Fitting a helical minibinder to COP9 signalosome subunit 3

How do you cover a row of oily side chains without stranding the polar groups around them? That is the problem at this site on the N-terminal helical repeat domain of COP9 signalosome complex subunit 3, from flowering plants. Its helices display leucines and a tyrosine among polar and charged neighbours.

The target sequence: MATVESLVAQIQGLSSSAGDLSLLLTHLKQADEFLHNESTRLLPFLEQLDPTLHSLGYLFILEACTSWPVTNEQARRLVLILSRFLISCVADQIRLAPEKFIAVCKSFKDQVLMLEAPIRGVVPLLEAVKKLRSSEHLTTLHPDFLQLCLLAKCYKTGLSILEDDIFEVDQPRDFYLYCYYG

The starting binder, 73 residues with two helices: GFDDDDDDDDDDDEKDDEEEKLAKDALKESNEMTEKLREAKKKGPSSSSLSKAMKNFRKFFKRVFRKLIKLED

The two are predicted to dock like this:
């Protein structure tokens, strides 16, 4: 029987190895509709999870919480949780569910824009792009990150990630990744 | 005139307006380019169409960010 408490216990017990993560992914996919139906009561359960150790389960819970439009008050709380998750999550886990990770990133972008605070999204979304950069989904997040850089006026940061992509194709130069600090 | 209290800010206002217009136009065009990337991805996972669309996307944003950096300077 699927309860939120039982899913949290499965996340805590099955996040340690690739084999355990494969089983956890199956369980989370089977429970996905349940998570969406319970979305309004899921956030407190994240206190029992670590966004690094339990990235895959954390992801499914956050995607469920962010699959519906949120109010400004909800966004103020969720942006903090999402920022920590995007920075702290482990690439090997979120890559097991890349479409959910992309959806969470896009919702995060929408929420920082709703709060009129695009600067708050730049570092977390940059980290998210880096964690997916070796997959076919890299092109899906780049537009969102670059648009956020436009809105936040972080033009040098936006330019530098584009030169990293060219760096893979063509020729090396000494590039310094400096964000402006004032 | 109706704007006679802003004499010293004209150059800064023009750069701010040009910067804001460039960024707004870039956002609109980036949405169109994102759709082209999605359509190219549907046509084939490793198509030359996707590679070309990605190069055009990079060139567009490089041009935009370089112009915006100049306007800030």
């Amino acid at each position: 029987m699927a309860t939120v408490e039982s899913l949290v216990a499965q996340i805590q017990g099955l996040s340690s190895s690739a084999g355990d993560l494969s089983l956890l992914l199956t369980h989370l996919k089977q429970a996905d509709e349940f998570l969406h139906n319970e979305s309004t009561r899921l956030l407190p359960f994240l206190e029992q999870l670590d966004p690094t150790l339990h990235s895959l389960g954390y992801l499914f819970i956050l995607e469920a919480c962010t699959s519906w439009p949120v109010t400004n008050e909800q966004a103020r709380r969720l942006v903090l949780i999402l920022s920590r998750f995007l920075i702290s999550c482990v690439a090997d886990q979120i890559r097991l569910a890349p479409e959910k990770f992309i959806a969470v990133c896009k919702s995060f972008k929408d929420q920082v824009l709703m709060l009129e605070a695009p600067i708050r999204g730049v570092v977390p979304l940059l980290e998210a792009v880096k964690k997916l950069r070796s997959s076919e989904h890299l092109t899906t997040l780049h537009p969102d990150f670059l648009q956020l850089c436009l809105l936040a006026k972080c033009y040098k940061t936006g330019l530098s990630i584009l030169e990293d992509d060219i760096f893979e194709v063509d020729q090396p130069r000494d590039f310094y990744l400096y964000c402006y600090y004032g | 005139g109706f704007d006679d209290d802003d004499d010293d800010d004209d150059d800064d206002d023009e750069k701010d307006d040009e910067e804001e217009k460039l960024a707004k136009d870039a956002l609109k065009e980036s949405n169109e380019m994102t759709e082209k990337l999605r359509e190219a991805k549907k046509k084939g996972p490793s198509s030359s169409s996707l590679s070309k669309a990605m190069k055009n996307f990079r060139k567009f944003f490089k041009r935009v960010f370089r112009k915006l950096i100049k306007l800030e300077d």

Nothing here is measured in a lab: both structures and outcomes come from computer prediction. Each step edits the parent, the best design so far.

1. We begin with A23I and F61M. The binder's Ala23 only grazes the target's Leu150, while Phe61 rests on Leu146 and Leu150. Do these edits compromise predicted binding? No, they improve it, and this design becomes the parent. Ile23 and Ala26 now sit against Leu150, Met61 bridges Leu146 and Leu162, and the binder's Glu19 gains a salt bridge to Lys153. The pair probably covers the leucines better, though neither edit can claim the credit alone.

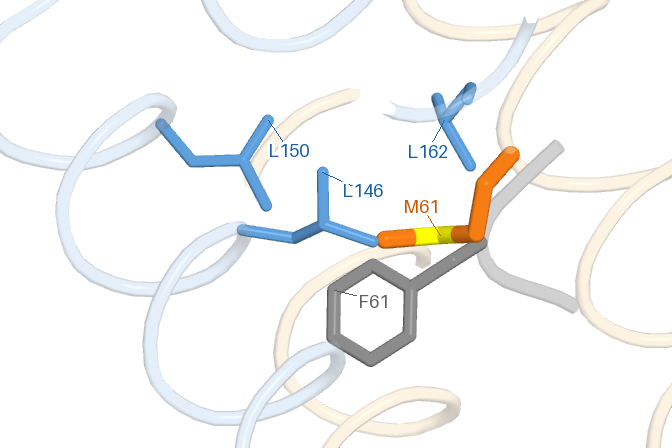
F61M beside target Leu146, Leu150 and Leu162, with the old side chain gray, the new one orange and target residues blue. Throughout, dashed lines are the polar contacts of just the one model drawn; only those that persist from model to model count as bonds in the text.

2. K55N changes a binder lysine with no lasting target contact, and L68A trims a leucine lying against the target's Tyr155. Is the target predicted to be held more firmly? No, less firmly. Ala68 still reaches Tyr155, but the binder's Ile23 loses Leu150 and Ile69 loses Leu159. The smaller side chain may let the hydrophobic interface loosen.

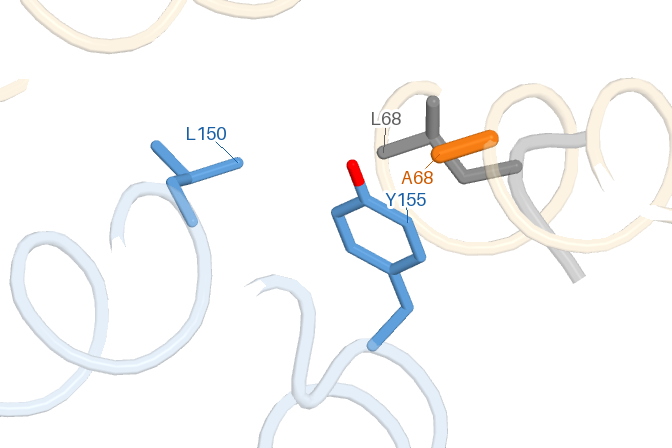
L68A with target Leu150 and Tyr155.

3. In the binder's loop, Gly44 brushes the target's Tyr176 and Pro45 leans on it. Do G44A and P45L leave predicted binding unchanged? No, it goes down. Neither replacement keeps hold of the target. Removing a flexible glycine and a rigid proline together may also disturb the turn between the helices.

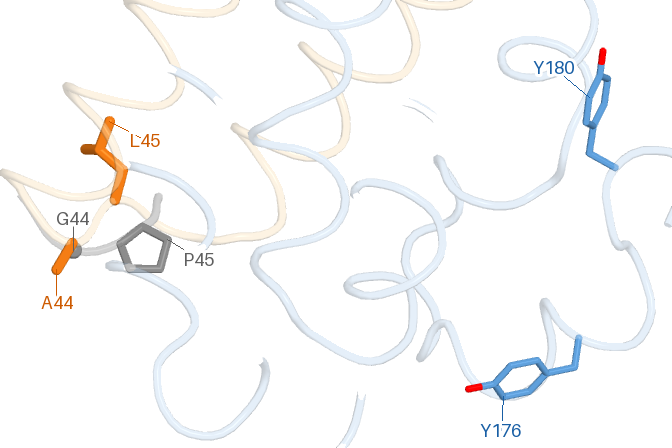
G44A and P45L with target Tyr176 and Tyr180.

4. The binder's Lys62 lies across Leu159, Leu162 and Glu163, and its Ile69 touches Tyr155, Lys156 and Leu159. Do K62F and I69S compromise modelled binding? No, they roughly match the parent, which stays. Phe62 keeps the lysine's partners, while Ser69 only skims Tyr155 and Lys156. A new salt bridge from the binder's Asp73 to Lys156 may help offset the lost packing.

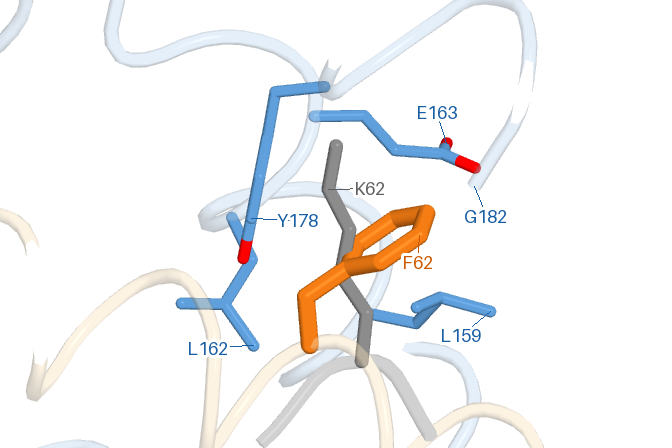
K62F with target Leu159, Leu162 and Glu163.

5. I wonder about M54Y with F57Q, given that the binder's Met54 touches the target's Phe167 and Phe57 covers Pro143 and Leu146. Is the computed grip firmer? No, it is far weaker. Tyr54 finds Val169, Phe175 and Tyr178, but Gln57 leaves the interface, and the binder's Met33 loses Pro143. The likeliest cause is trading a ring on a nonpolar patch for a polar amide.

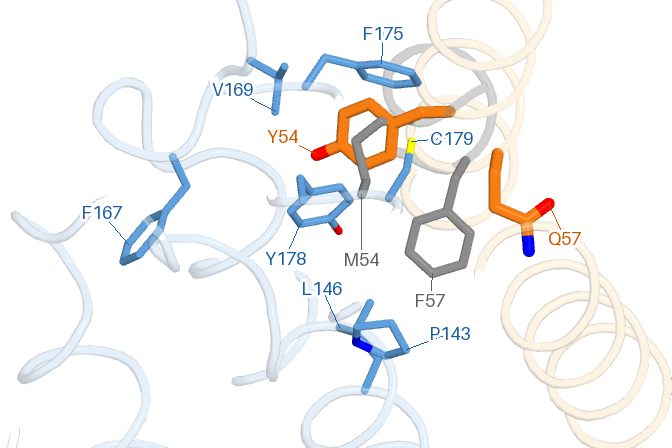
M54Y and F57Q with target Pro143, Leu146, Phe167, Val169, Phe175 and Tyr178.

6. K55E reverses a binder charge that has no regular partner, and K62T shortens the lysine spanning Leu159, Leu162 and Glu163. Is predicted binding unchanged? Yes, essentially, so the parent stays. Glu55 remains out of contact, and Thr62 only grazes the two leucines. Neither lysine's charge appears essential.

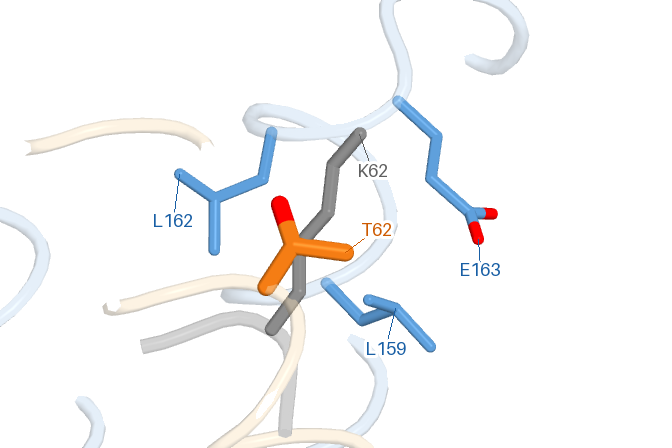
K62T with target Leu159, Leu162 and Glu163.

7. The binder's Ala26 sits against Leu150, and its Leu50 is just within reach of the target's Phe175. Do A26L and L50V compromise predicted binding? Yes, severely. The complex no longer settles into a reliable arrangement, so there are no new contacts to read. Leucine may be too bulky where alanine already meets the target, although L50V could contribute.

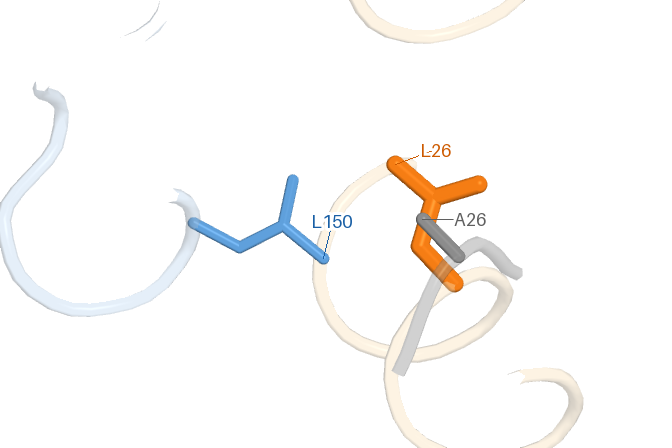
A26L with target Leu150.

8. I23V shortens a binder side chain resting on Leu150. R58Y replaces an arginine that hydrogen-bonds to the backbone of Leu162 and Asp164, touches Phe167 and forms a salt bridge with Glu168. Should we expect a firmer hold? No, about as firm, and the parent stays. Val23 keeps Leu150, while Tyr58 lies against Thr139, His142 and Leu162 and hydrogen-bonds to His142. One set of interactions seems to replace another.

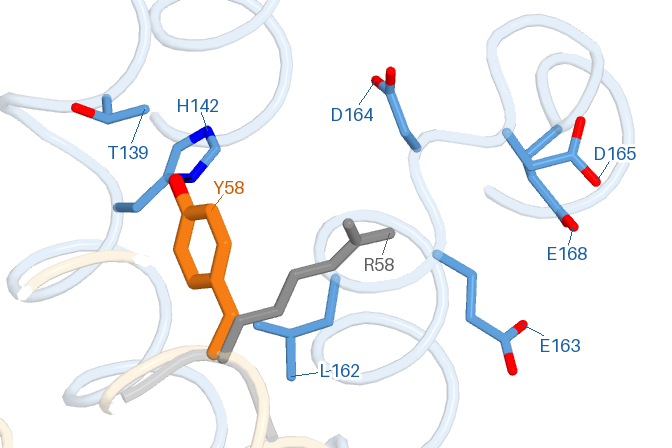
R58Y with target Thr139, His142, Leu162, Asp164 and Glu168.

9. K55R alters the binder's unengaged lysine. F65A removes a ring nestled among the target's Leu146, Cys149, Leu150, Tyr155, Gly158, Leu159 and Leu162. Does predicted binding stay the same? No, it falls. Ala65 reaches only Leu159, the binder's Ile23 loses Leu150, and Arg55 finds no partner. A methyl group probably leaves this hydrophobic pocket largely empty.

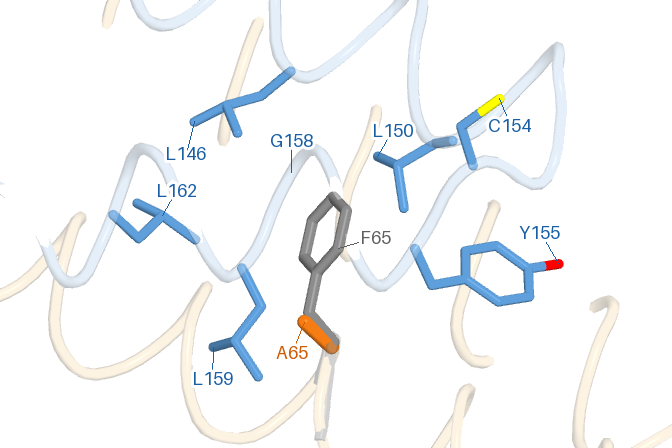
F65A with target Leu146, Leu150, Tyr155, Gly158, Leu159 and Leu162.

10. The binder's Pro45 leans on Tyr176, while Ser47, early in its second helix, is clear of the target. Do P45F and S47Y compromise computed binding? No, it stays about level, and the parent is kept. Phe45 loses Tyr176, but Tyr47 meets Val169, Asp170 and Phe175 and hydrogen-bonds to the Val169 backbone. That gain may compensate, or the glycine may have mattered more than the proline in step 3.

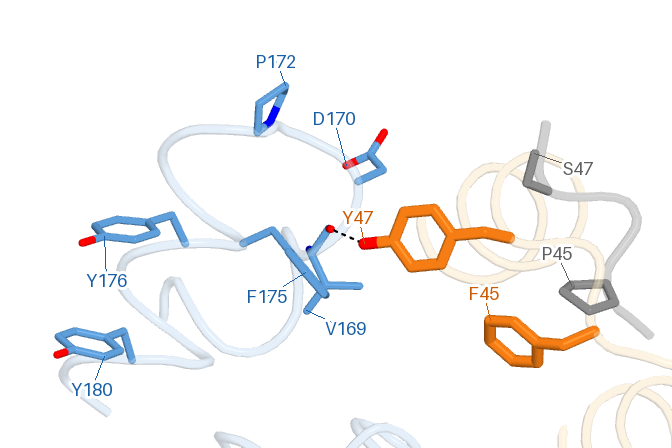
P45F and S47Y with target Val169, Asp170, Phe175 and Tyr176.

11. What about M54W and R58K, which replace the binder's methionine against Phe167 and its arginine reaching Leu162, Asp164, Phe167 and Glu168? Is the modelled hold firmer? No, much the same, so neither edit is carried forward here. Trp54 lies against His142 and Phe175. Lys58 touches Leu162, hydrogen-bonds to the Phe167 backbone and keeps the Glu168 salt bridge, plausibly because it preserves the positive charge.

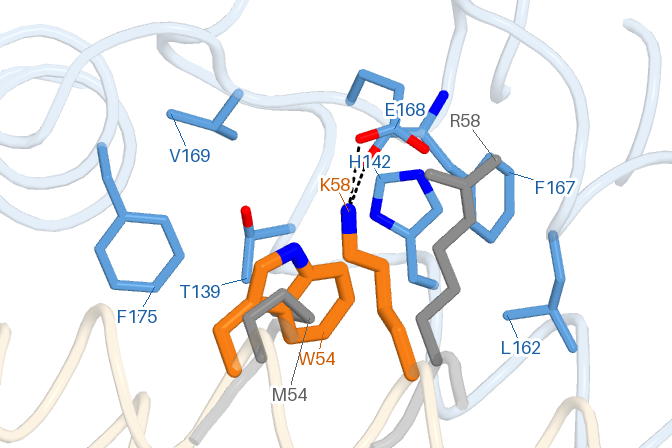
M54W and R58K with target His142, Leu162, Phe167, Glu168 and Phe175.

12. Now M54W comes with F57Y and K62I. In the parent, Met54 touches Phe167, Phe57 covers Pro143 and Leu146, and Lys62 spans Leu159, Leu162 and Glu163. Is predicted binding unchanged? No, it goes up, and this design becomes the parent. Trp54 rests on His142, Tyr57 keeps Pro143 and Leu146, and Ile62 sits on both leucines. The target's Gln147 now hydrogen-bonds to the binder's Leu27 backbone instead of Ser30. Rings and a branched hydrocarbon plausibly suit this surface, but no edit is isolated.

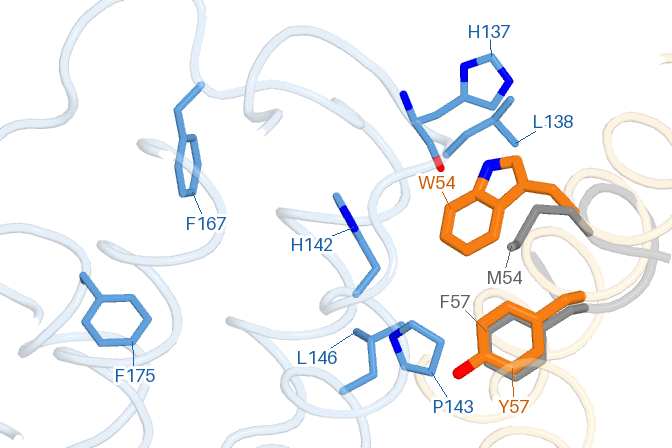
M54W and F57Y with target His142, Pro143, Leu146 and Phe167.

13. In this parent, Ala26 touches Leu150, and Arg58 lies against Leu162 and hydrogen-bonds to its backbone. Do A26N and R58K compromise predicted binding? Yes, they do. The binder shifts, Asn26 leaves Leu150, and Lys58 touches Leu162 without the hydrogen bond. The binder's Leu27 also loses its hydrogen bond to Gln147. Since R58K was tolerated in step 11, suspicion falls on position 26, where both larger replacements accompany a loss.

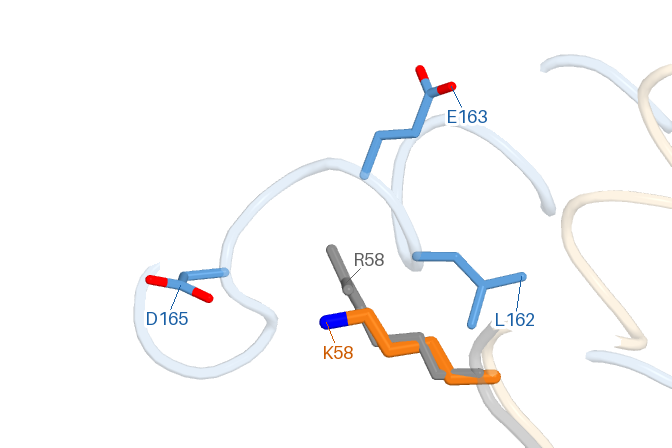
R58K with target Leu162, Glu163 and Asp165.

14. E20D and D73N alter two acidic binder residues, neither in regular contact with the target. I'm curious: is the predicted hold firmer? No, about as firm, and the parent stays. Both replacements remain off the interface, which probably explains the indifference, although the binder's Trp54 picks up Pro143.

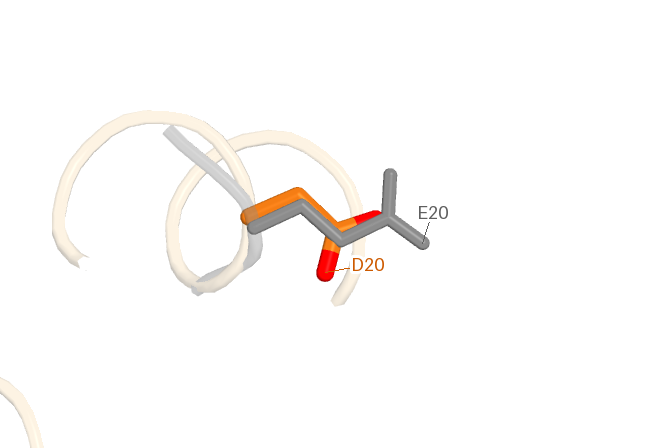
E20D, with the old binder overlaid on the new pose and no target residue close enough to draw.

15. The binder's Ser48 is clear of the target, while Glu72 lies against Tyr155. Do S48A and E72N leave computed binding unchanged? Yes, near enough, so the parent is kept. Ala48 makes no lasting contact and Asn72 only skims Tyr155, suggesting that this edge contact adds little.

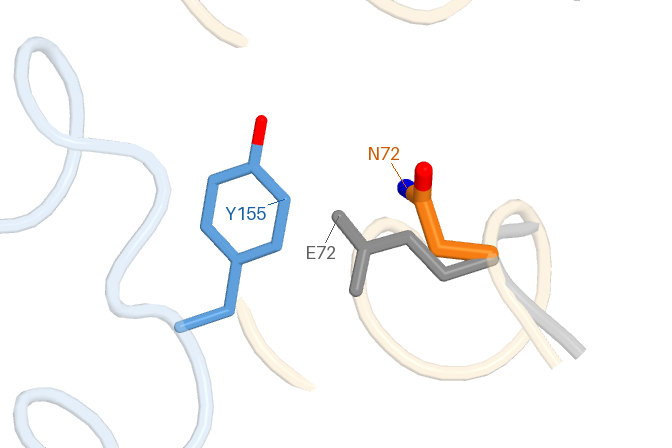
E72N with target Tyr155, the old binder overlaid on the new pose.

The best design is the one from step 12, carrying A23I, M54W, F57Y, F61M and K62I. It is predicted to bind far better than the start, with a confidently modelled interface.

Its sequence: GFDDDDDDDDDDDEKDDEEEKLIKDALKESNEMTEKLREAKKKGPSSSSLSKAWKNYRKFMIRVFRKLIKLED

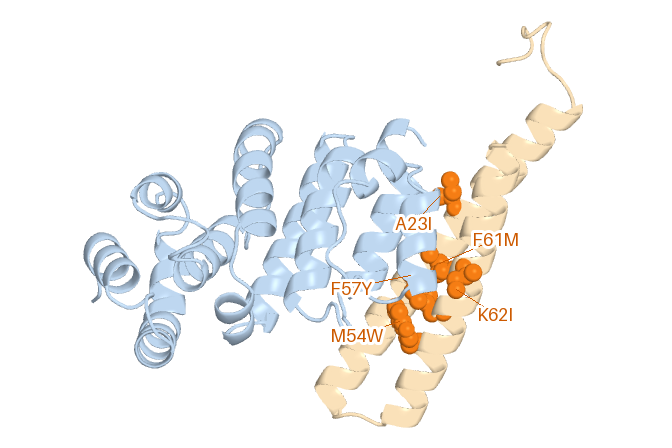
The final complex, with the target pale blue, the binder pale orange and side chains that differ from the start as orange spheres.

What does this target want? The predictions favor a continuous nonpolar face over its Leu146, Leu150, Leu159 and Leu162. On the binder, that means Phe65 filling the pocket, an aromatic ring at 57 over Pro143 and Leu146, and Leu68 against Tyr155. A branched side chain at 23 and a small alanine at 26 cover Leu150, with Met61 and Ile62 over the neighbouring leucines and Trp54 on His142. Around this core, the model places hydrogen bonds from Leu27 and Asn31 to the target's Gln147, and salt bridges from Glu19, Lys41 and Arg66 to Lys153, Glu99 and Glu163.

Binder positions 20, 48, 55, 58, 62, 72 and 73 look more forgiving. The predictions argue against enlarging 26, putting a polar amide at 57, shrinking 65 or 68 to alanine, or replacing Gly44 and Pro45 together. Because the edits come in groups, these single-position preferences remain inferences.